The starting design is a nanobody (VHH) modelled against a DUF6751 family protein from Negativibacillus massiliensis.

Target sequence: MLGANRTITIFNRYIDADRKERWAGTVIKGVSWQYSHAAQTGKEGMQTSETCTIRIPVGADTQGKAFVSRRFFLQNQIGMWTVSPKDKIVLGEIWSAPDDDTLPTWLEKNCDAVITINAVSDNRGNFQGTFLGKLLPHIRIGGF

Starting nanobody: EVQLVESGGGLVQAGGSLRLSCVASGITGKLGVMAWYRQPPGNERDWVATIDSRETNYADSVKGRFTVSRDNAKNTLYLQMNSLEPEDTATYYCWDPPRQIWGQGTLVTVSS

The two are predicted to dock like this:
Amino acid sequence: MLGANRTITIFNRYIDADRKERWAGTVIKGVSWQYSHAAQTGKEGMQTSETCTIRIPVGADTQGKAFVSRRFFLQNQIGMWTVSPKDKIVLGEIWSAPDDDTLPTWLEKNCDAVITINAVSDNRGNFQGTFLGKLLPHIRIGGF
Amino acid sequence: EVQLVESGGGLVQAGGSLRLSCVASGITGKLGVMAWYRQPPGNERDWVATIDSRETNYADSVKGRFTVSRDNAKNTLYLQMNSLEPEDTATYYCWDPPRQIWGQGTLVTVSS
């Protein structure tokens, strides 16, 4: 996939056995990352509103983790990753982030931009827990 | 072509033990993360245990009773099931998540 030379870290949100919020981080290499500015943003200060489109090809390096449905991910996080609304993405490799409920605040303090997935991609539906989910060439993610 | 073949299922009385095996054939590299799932009659497949190179994890319902392990030289995944209960009755599947390949399953029946 052309332009798929960036590295991101996705943080998948889940609730552990003790009913505490947790985050599982996955570094993914070989993704496409594209900012989009609204050219007709109003006369307000947010004429610089950015949206981010991230494309993760099937061949992207996920450090040996498997892409799975949210249902499978919620049962077990080891060796797996997913894409869900409210998950967080940063550009670059993050190996030292906390895995507890302080993660969102930590990301705001330690990263220039934190993208929250708001789930606008049609491609995601075909990946969710089916044997055919790997037939699609990539995952498309939208967020702010 | 990679195939997964489970074996070791059967009928056992409650309190008994079984050891399931899953042999992976056609592998041209190393096994990555592997998992055991089970499907009770009339229900969806549910997660049982996961193993990768560094750690294992278990569903709460089997923790302390089941142990997952593997032999990388033989490309074989194991599930040791102790203190079996009737609720453990299911078809047990091994799964290779990175390759998205399931085995055919092996039936475990636990009688009271």

Residues are numbered sequentially along each chain, not by an antibody scheme. Every structure here is computed, and the effect of each substitution is inferred from the predicted interface rather than measured.

The nanobody sits with its framework against a target helix: Tyr37 and Trp102 meet target Phe72, Glu44 and Asp46 form salt bridges with target Arg71, and Trp47 covers target Gln75 and Asn76. The CDRs reach the neighbouring target loops, with CDR1 at Gly79, CDR2 at Asn76 and Ile78, and CDR3 between Ala66 and Met80. Each design modifies the best nanobody so far, called the parent.

## Design 1: T50I + P98G

In CDR2, Thr50 hydrogen-bonds to target Asn76 and rests against it and Ile78. In CDR3, Pro98 lies on target Ala66. The binder carrying T50I + P98G is predicted to fall far short of the parent, with no reliable placement on the target. Isoleucine lacks threonine's hydroxyl and glycine loosens the loop, so either could be responsible.

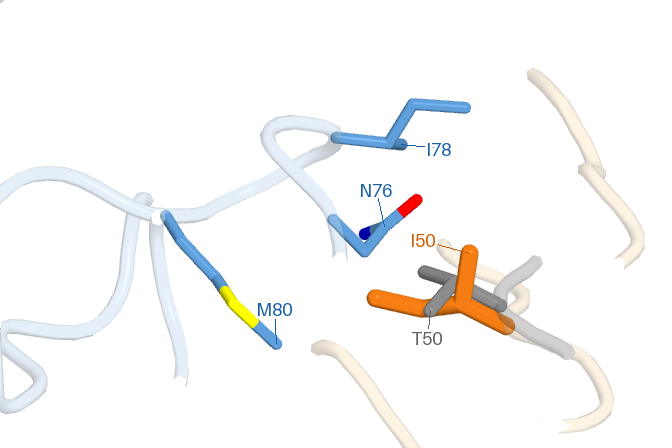
T50I near target Asn76, Ile78 and Met80, with the old side chain gray, the new one orange and target residues blue. In every panel, a dashed line is a polar contact in that particular model; the text follows the consensus of the predictions, so the two can differ.

## Design 2: E55S + R99H

Glu55 in CDR2 leans on target Ile78, while Arg99 in CDR3 has no lasting target contact. The prediction for E55S + R99H is that it binds much worse, without a dependable pose. Serine may be too short to reach Ile78, but the two effects cannot be separated.

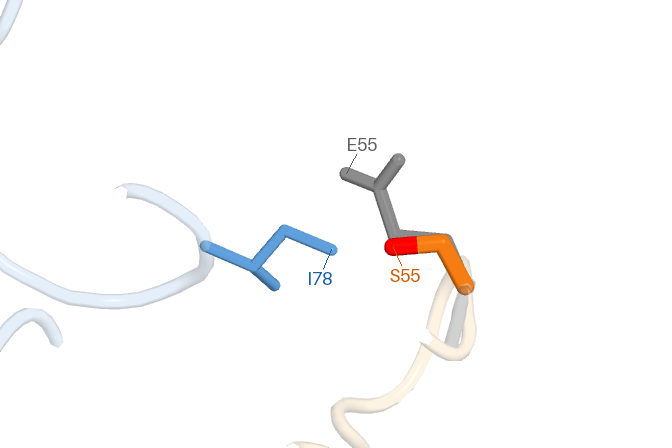
E55S beside target Ile78, overlaid on the parent's pose.

## Design 3: E55D + R99P

Here Glu55, the neighbour of target Ile78, shortens but keeps its charge, and the non-contacting Arg99 becomes proline. Relative to the parent, E55D + R99P makes a far poorer predicted binder, and its placement is uncertain. Proline could distort CDR3, or aspartate could suit CDR2 less well.

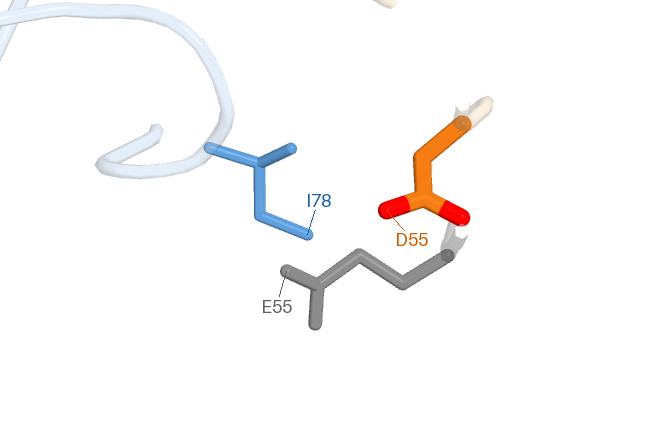
E55D beside target Ile78.

## Design 4: E55M

This time only Glu55 changes, putting an uncharged side chain of similar length by target Ile78. With E55M, the nanobody is expected to bind much less strongly, and no trustworthy pose emerges. Methionine seems a natural partner for isoleucine, so the contacts do not explain this result.

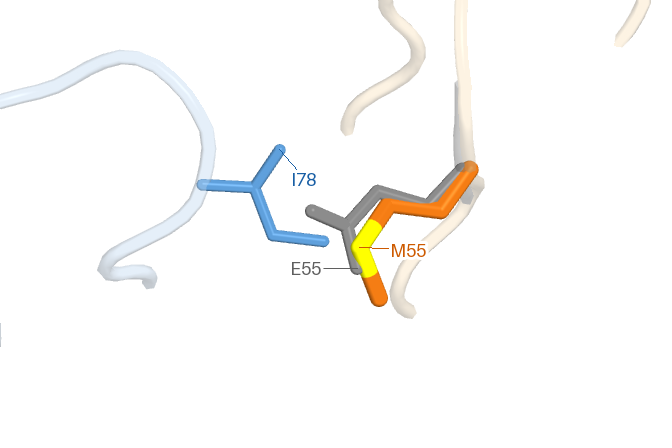
E55M beside target Ile78, overlaid on the parent's pose.

## Design 5: N57S + P97R

Asn57 in CDR2 touches target Ile78, and Pro97 in CDR3 touches target Met80. The binder carrying N57S + P97R underperforms the parent by a wide predicted margin and finds no settled position. A long, charged arginine may fit poorly against Met80, though the shorter serine could also cost contact.

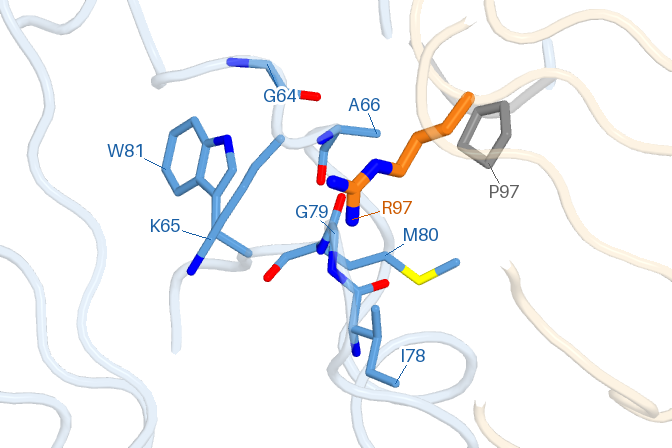
P97R near target Ala66, Gly79 and Met80, overlaid on the parent's pose.

## Design 6: P97Y + R99K

Pro97, against target Met80, becomes aromatic, while Arg99, which lacks a steady partner, stays positive. The P97Y + R99K variant is predicted to bind far worse, with an uncertain pose. Together with design 5, this suggests that position 97 needs proline's compactness or rigidity, although neither design isolates it.

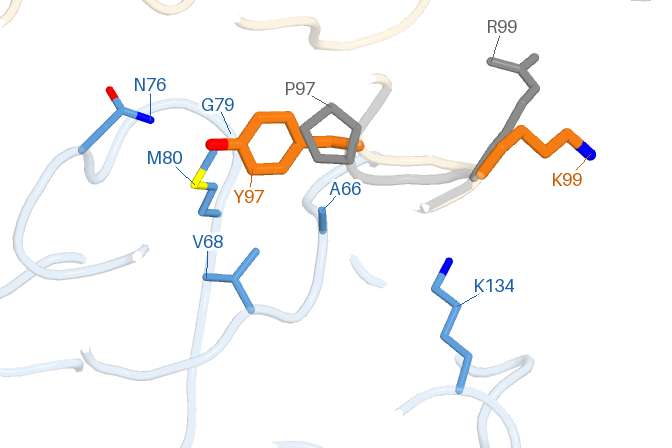
P97Y + R99K with target Ala66, Val68, Met80 and Lys134, overlaid on the parent's pose.

## Design 7: D52Y + E55F

In CDR2, Asp52 only grazes target Ile78 and Gly79, and Glu55 rests on Ile78. Relative to the parent, D52Y + E55F makes a better predicted binder, and it becomes the new parent.

Tyr52 hydrogen-bonds to the backbone of target Gln63 and lies across Gln63, Gly64, Lys65 and Gly79, while Phe55 merely brushes Ile78. Glycines leave the backbone exposed, which suits a flat ring, so tyrosine is the likelier contributor.

Elsewhere, binder Val33 gains a backbone hydrogen bond with target Gly64 and contact with Lys65, and binder Tyr37 bonds to target Gln75. Binder Arg45, Trp95 and Gln100 lose their links to target Arg71, Val68 and Phe67, respectively.

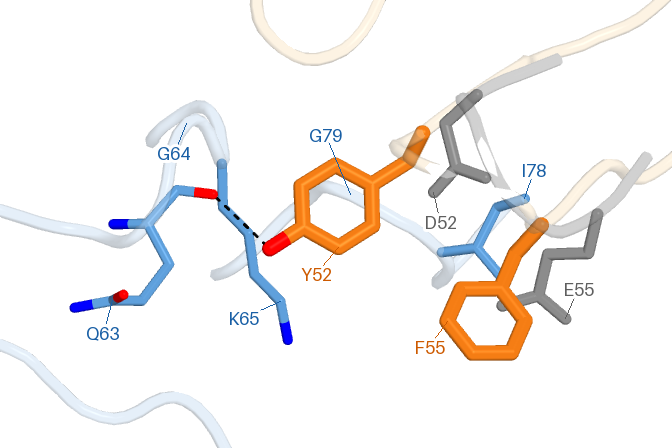
D52Y + E55F with target Gln63, Gly64, Lys65, Ile78 and Gly79.

## Design 8: F55Y

Phe55, in faint contact with target Ile78, gains a hydroxyl. With F55Y, the nanobody is expected to bind about as strongly, so the parent stays. Tyr55 sits more fully against Ile78, but that extra contact apparently adds little.

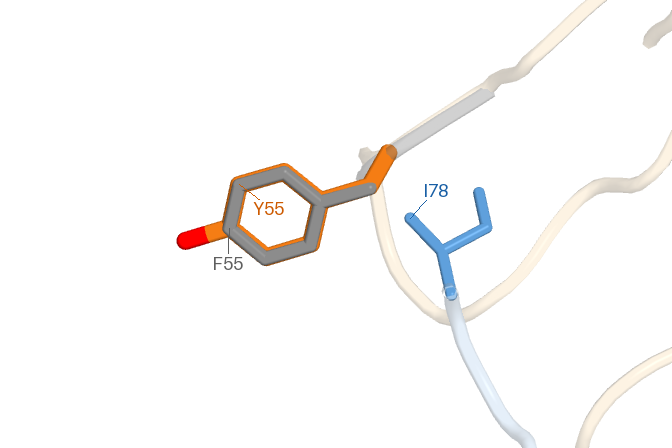
F55Y beside target Ile78.

## Design 9: V33H + Y52T

Val33 in CDR1 bonds to target Gly64 through its backbone and touches Lys65, Ala66 and Gly79. Tyr52 covers the same loops and bonds to target Gln63. The binder carrying V33H + Y52T is predicted to trail the parent badly, with no reliable pose. Threonine probably cannot span the tyrosine's site, and histidine may crowd valine's.

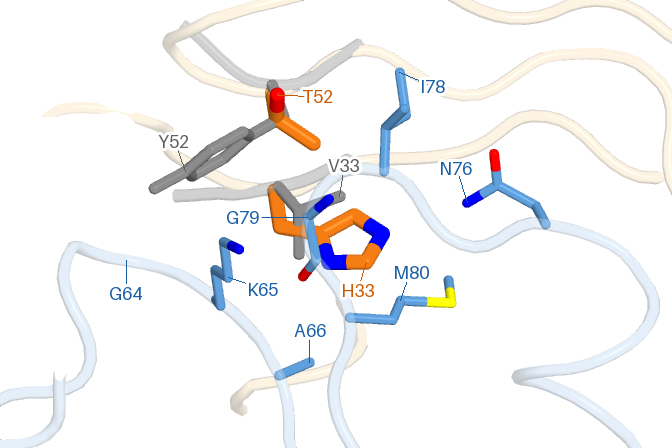
V33H + Y52T near target Gly64, Lys65, Ala66 and Gly79, overlaid on the parent's pose.

## Design 10: Y52R + F55Y

Tyr52 spans target Gln63 to Lys65 and Gly79, while Phe55 skims target Ile78. The prediction for Y52R + F55Y is much worse binding, without a clear placement. Since F55Y alone is neutral, Y52R is the probable cause. Arginine has the reach but lacks the rigid ring, and brings positive charge near target Lys65.

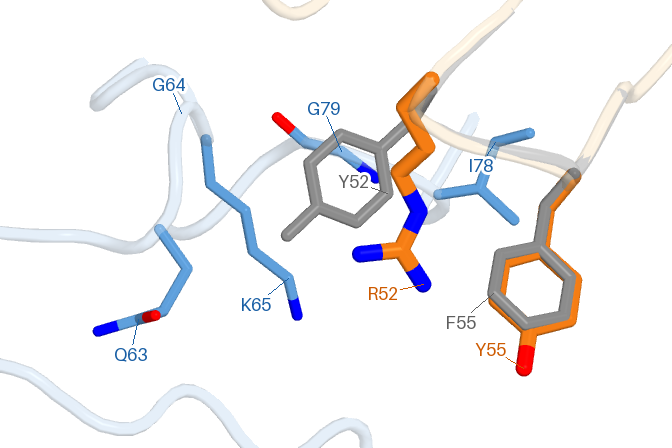
Y52R + F55Y near target Gln63, Lys65 and Ile78, overlaid on the parent's pose.

## Design 11: P98N

Pro98 in CDR3 rests on target Ala66 and cannot donate a hydrogen bond. Relative to the parent, P98N makes a better predicted binder and is carried forward.

Asn98 keeps the Ala66 contact and hydrogen-bonds to the backbone of target Gly64, plausibly securing the loop that Tyr52 already holds. Binder Pro97 moves from target Met80 to Ala66, and binder Val33 lets go of target Lys65.

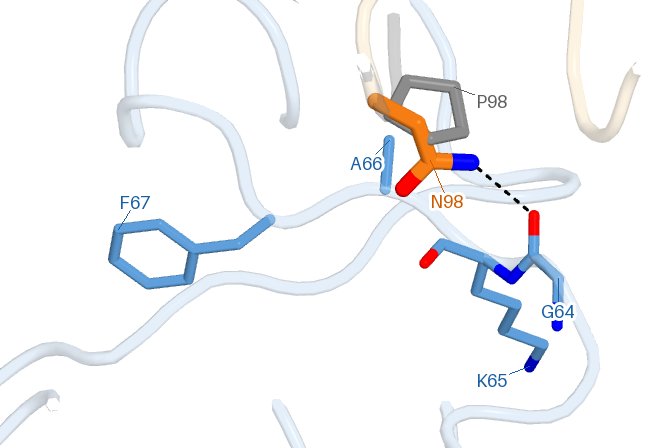
P98N with target Gly64, Lys65, Ala66 and Phe67.

## Design 12: Y52D + N98Q

Tyr52 and Asn98 bond to the target backbone at Gln63 and Gly64, respectively. With Y52D + N98Q, the nanobody is expected to bind far less strongly, and its pose becomes uncertain. Restoring aspartate removes the ring, while the longer glutamine may misplace its amide, so both holds on this loop could suffer.

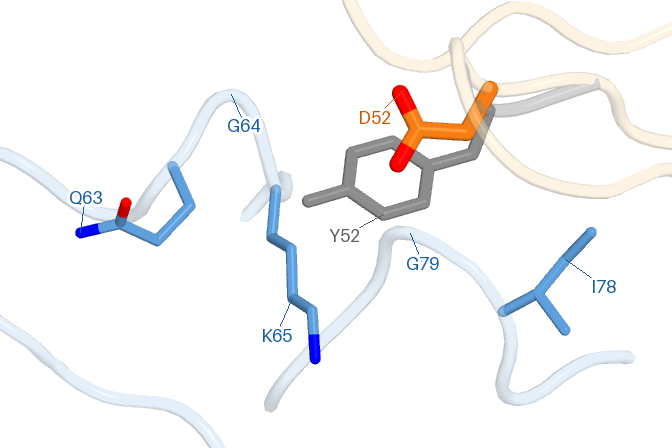
Y52D near target Gln63, Gly64, Lys65 and Gly79, overlaid on the parent's pose.

## Design 13: Y52T + F55V

Tyr52 bonds to target Gln63 and covers Gly64, Lys65, Ile78 and Gly79, while Phe55 hardly reaches Ile78. The binder carrying Y52T + F55V is predicted to underperform the parent severely.

Thr52 only grazes target Ile78 and Gly79, and Val55 remains peripheral. Binder Trp95 regains target Val68, but binder Tyr37 and Asn98 lose their hydrogen bonds to target Gln75 and Gly64. Removing the tyrosine therefore seems to loosen the wider interface.

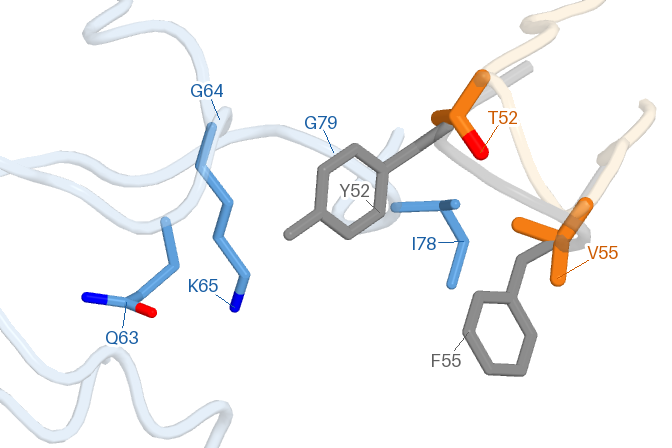
Y52T + F55V with target Gln63, Gly64, Lys65, Ile78 and Gly79.

## Design 14: V33L + Y52K

Val33 nestles against target Ala66 and Gly79, next to where Tyr52 bonds to target Gln63. The V33L + Y52K variant is predicted to bind much worse, with no dependable pose. Like arginine, lysine replaces the ring with a flexible, positive chain near target Lys65. The larger leucine may contribute too.

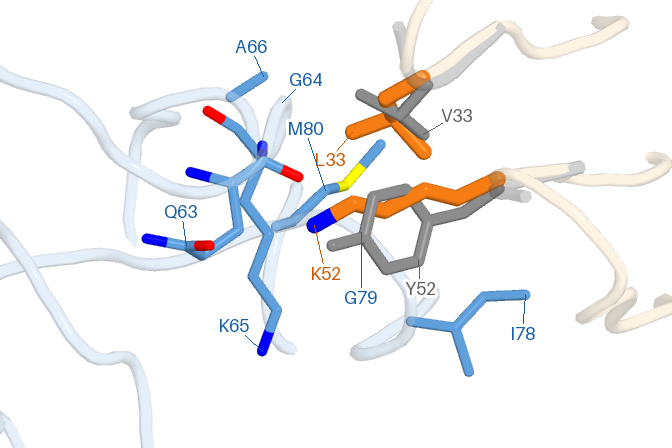
V33L + Y52K near target Lys65, Ala66 and Gly79, overlaid on the parent's pose.

## Design 15: F55P + W95D

Phe55 lightly touches target Ile78, and Trp95 in CDR3 presses against target Phe72 and Met80. Relative to the parent, F55P + W95D makes a far poorer predicted binder that lacks a settled position. Putting a small, charged residue on this hydrophobic patch is the likelier problem, although proline may also bend CDR2.

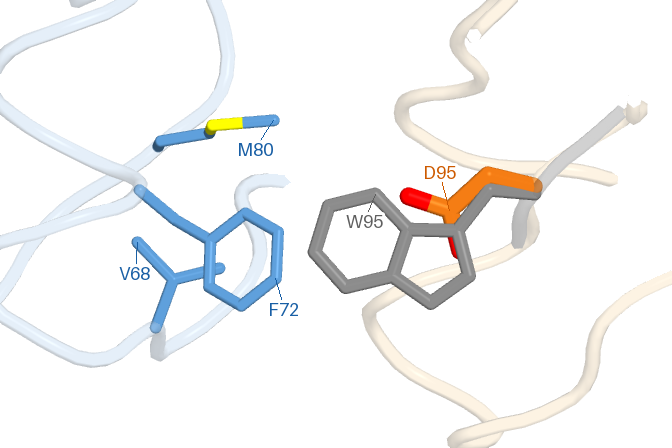
W95D near target Val68, Phe72 and Met80, overlaid on the parent's pose.

## Design 16: F55E + Q100E

Phe55 skims target Ile78, and Gln100 in CDR3 only brushes target Phe67. With F55E + Q100E, the nanobody is expected to bind more strongly, and this becomes the parent.

Glu100 forms a salt bridge with target Arg124, while the restored Glu55 stays at the margin of Ile78. The new charge pair is the most plausible explanation, though it is not tested alone.

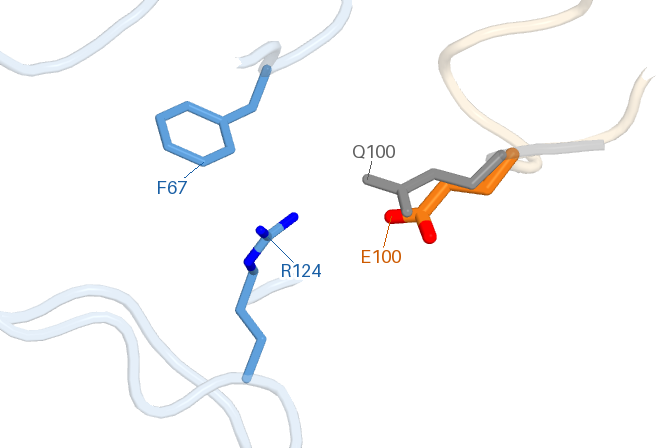
Q100E with target Phe67 and Arg124.

## Design 17: T50L

Thr50 hydrogen-bonds to target Asn76 and fits against it and Ile78. The binder carrying T50L is predicted to fall well below the parent.

Leu50 touches both residues but loses the hydrogen bond, and the pose shifts. Binder Glu55 settles onto target Ile78, but binder Tyr37 loses target Phe72 and Gln75, and binder Trp47 also leaves Gln75. As design 1 suggested, this position seems to need a small polar side chain.

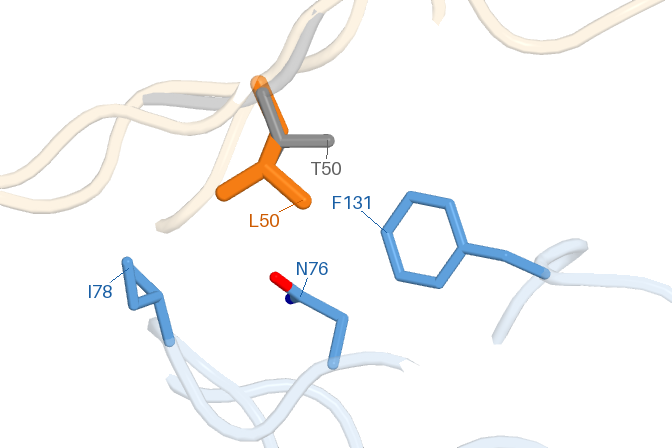
T50L near target Asn76, Ile78 and Phe131, with the parent overlaid on the new pose.

## What the predictions favor

The best nanobody is design 16, which differs from the start by D52Y + P98N + Q100E. It has a confidently modelled interface and far better predicted binding than the starting design.

Final sequence: EVQLVESGGGLVQAGGSLRLSCVASGITGKLGVMAWYRQPPGNERDWVATIYSRETNYADSVKGRFTVSRDNAKNTLYLQMNSLEPEDTATYYCWDPNREIWGQGTLVTVSS

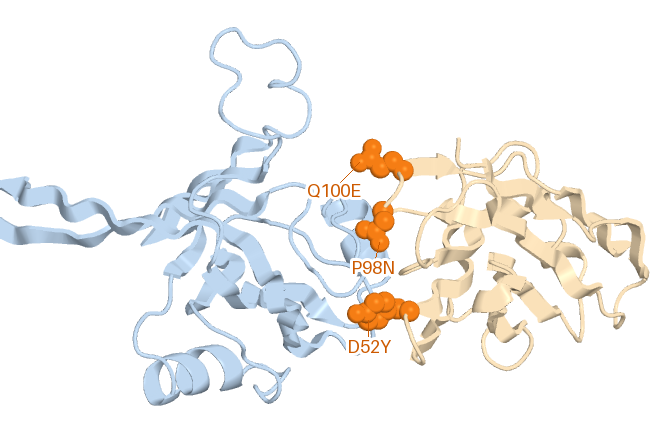
The final complex, with the target pale blue, the binder pale orange and side chains that differ from the start as orange spheres.

On the target helix, the predictions favor aromatic cover for Phe72 from binder Tyr37, Trp95 and Trp102, with Trp95 also reaching target Met80. Binder Tyr37 and Trp47 hold target Gln75, while the small, polar Thr50 and Asn57 hydrogen-bond to target Asn76 and touch Ile78.

The target loop from Gln63 to Ala66 favors partners for its backbone: tyrosine at binder position 52 and asparagine at 98, with compact Val33 and Pro97 alongside. Acidic residues at binder positions 44 and 100 complement target Arg71 and Arg124.

The predictions argue against short or positively charged replacements for binder Tyr52 and larger hydrophobic residues at 50. Bulk at 33 or 97 and charge at 95 also look unfavorable, though these appear only in paired substitutions. Binder position 55 accommodates glutamate, phenylalanine or tyrosine once Tyr52 is present, but methionine fares badly in the starting design, so even this peripheral site deserves care.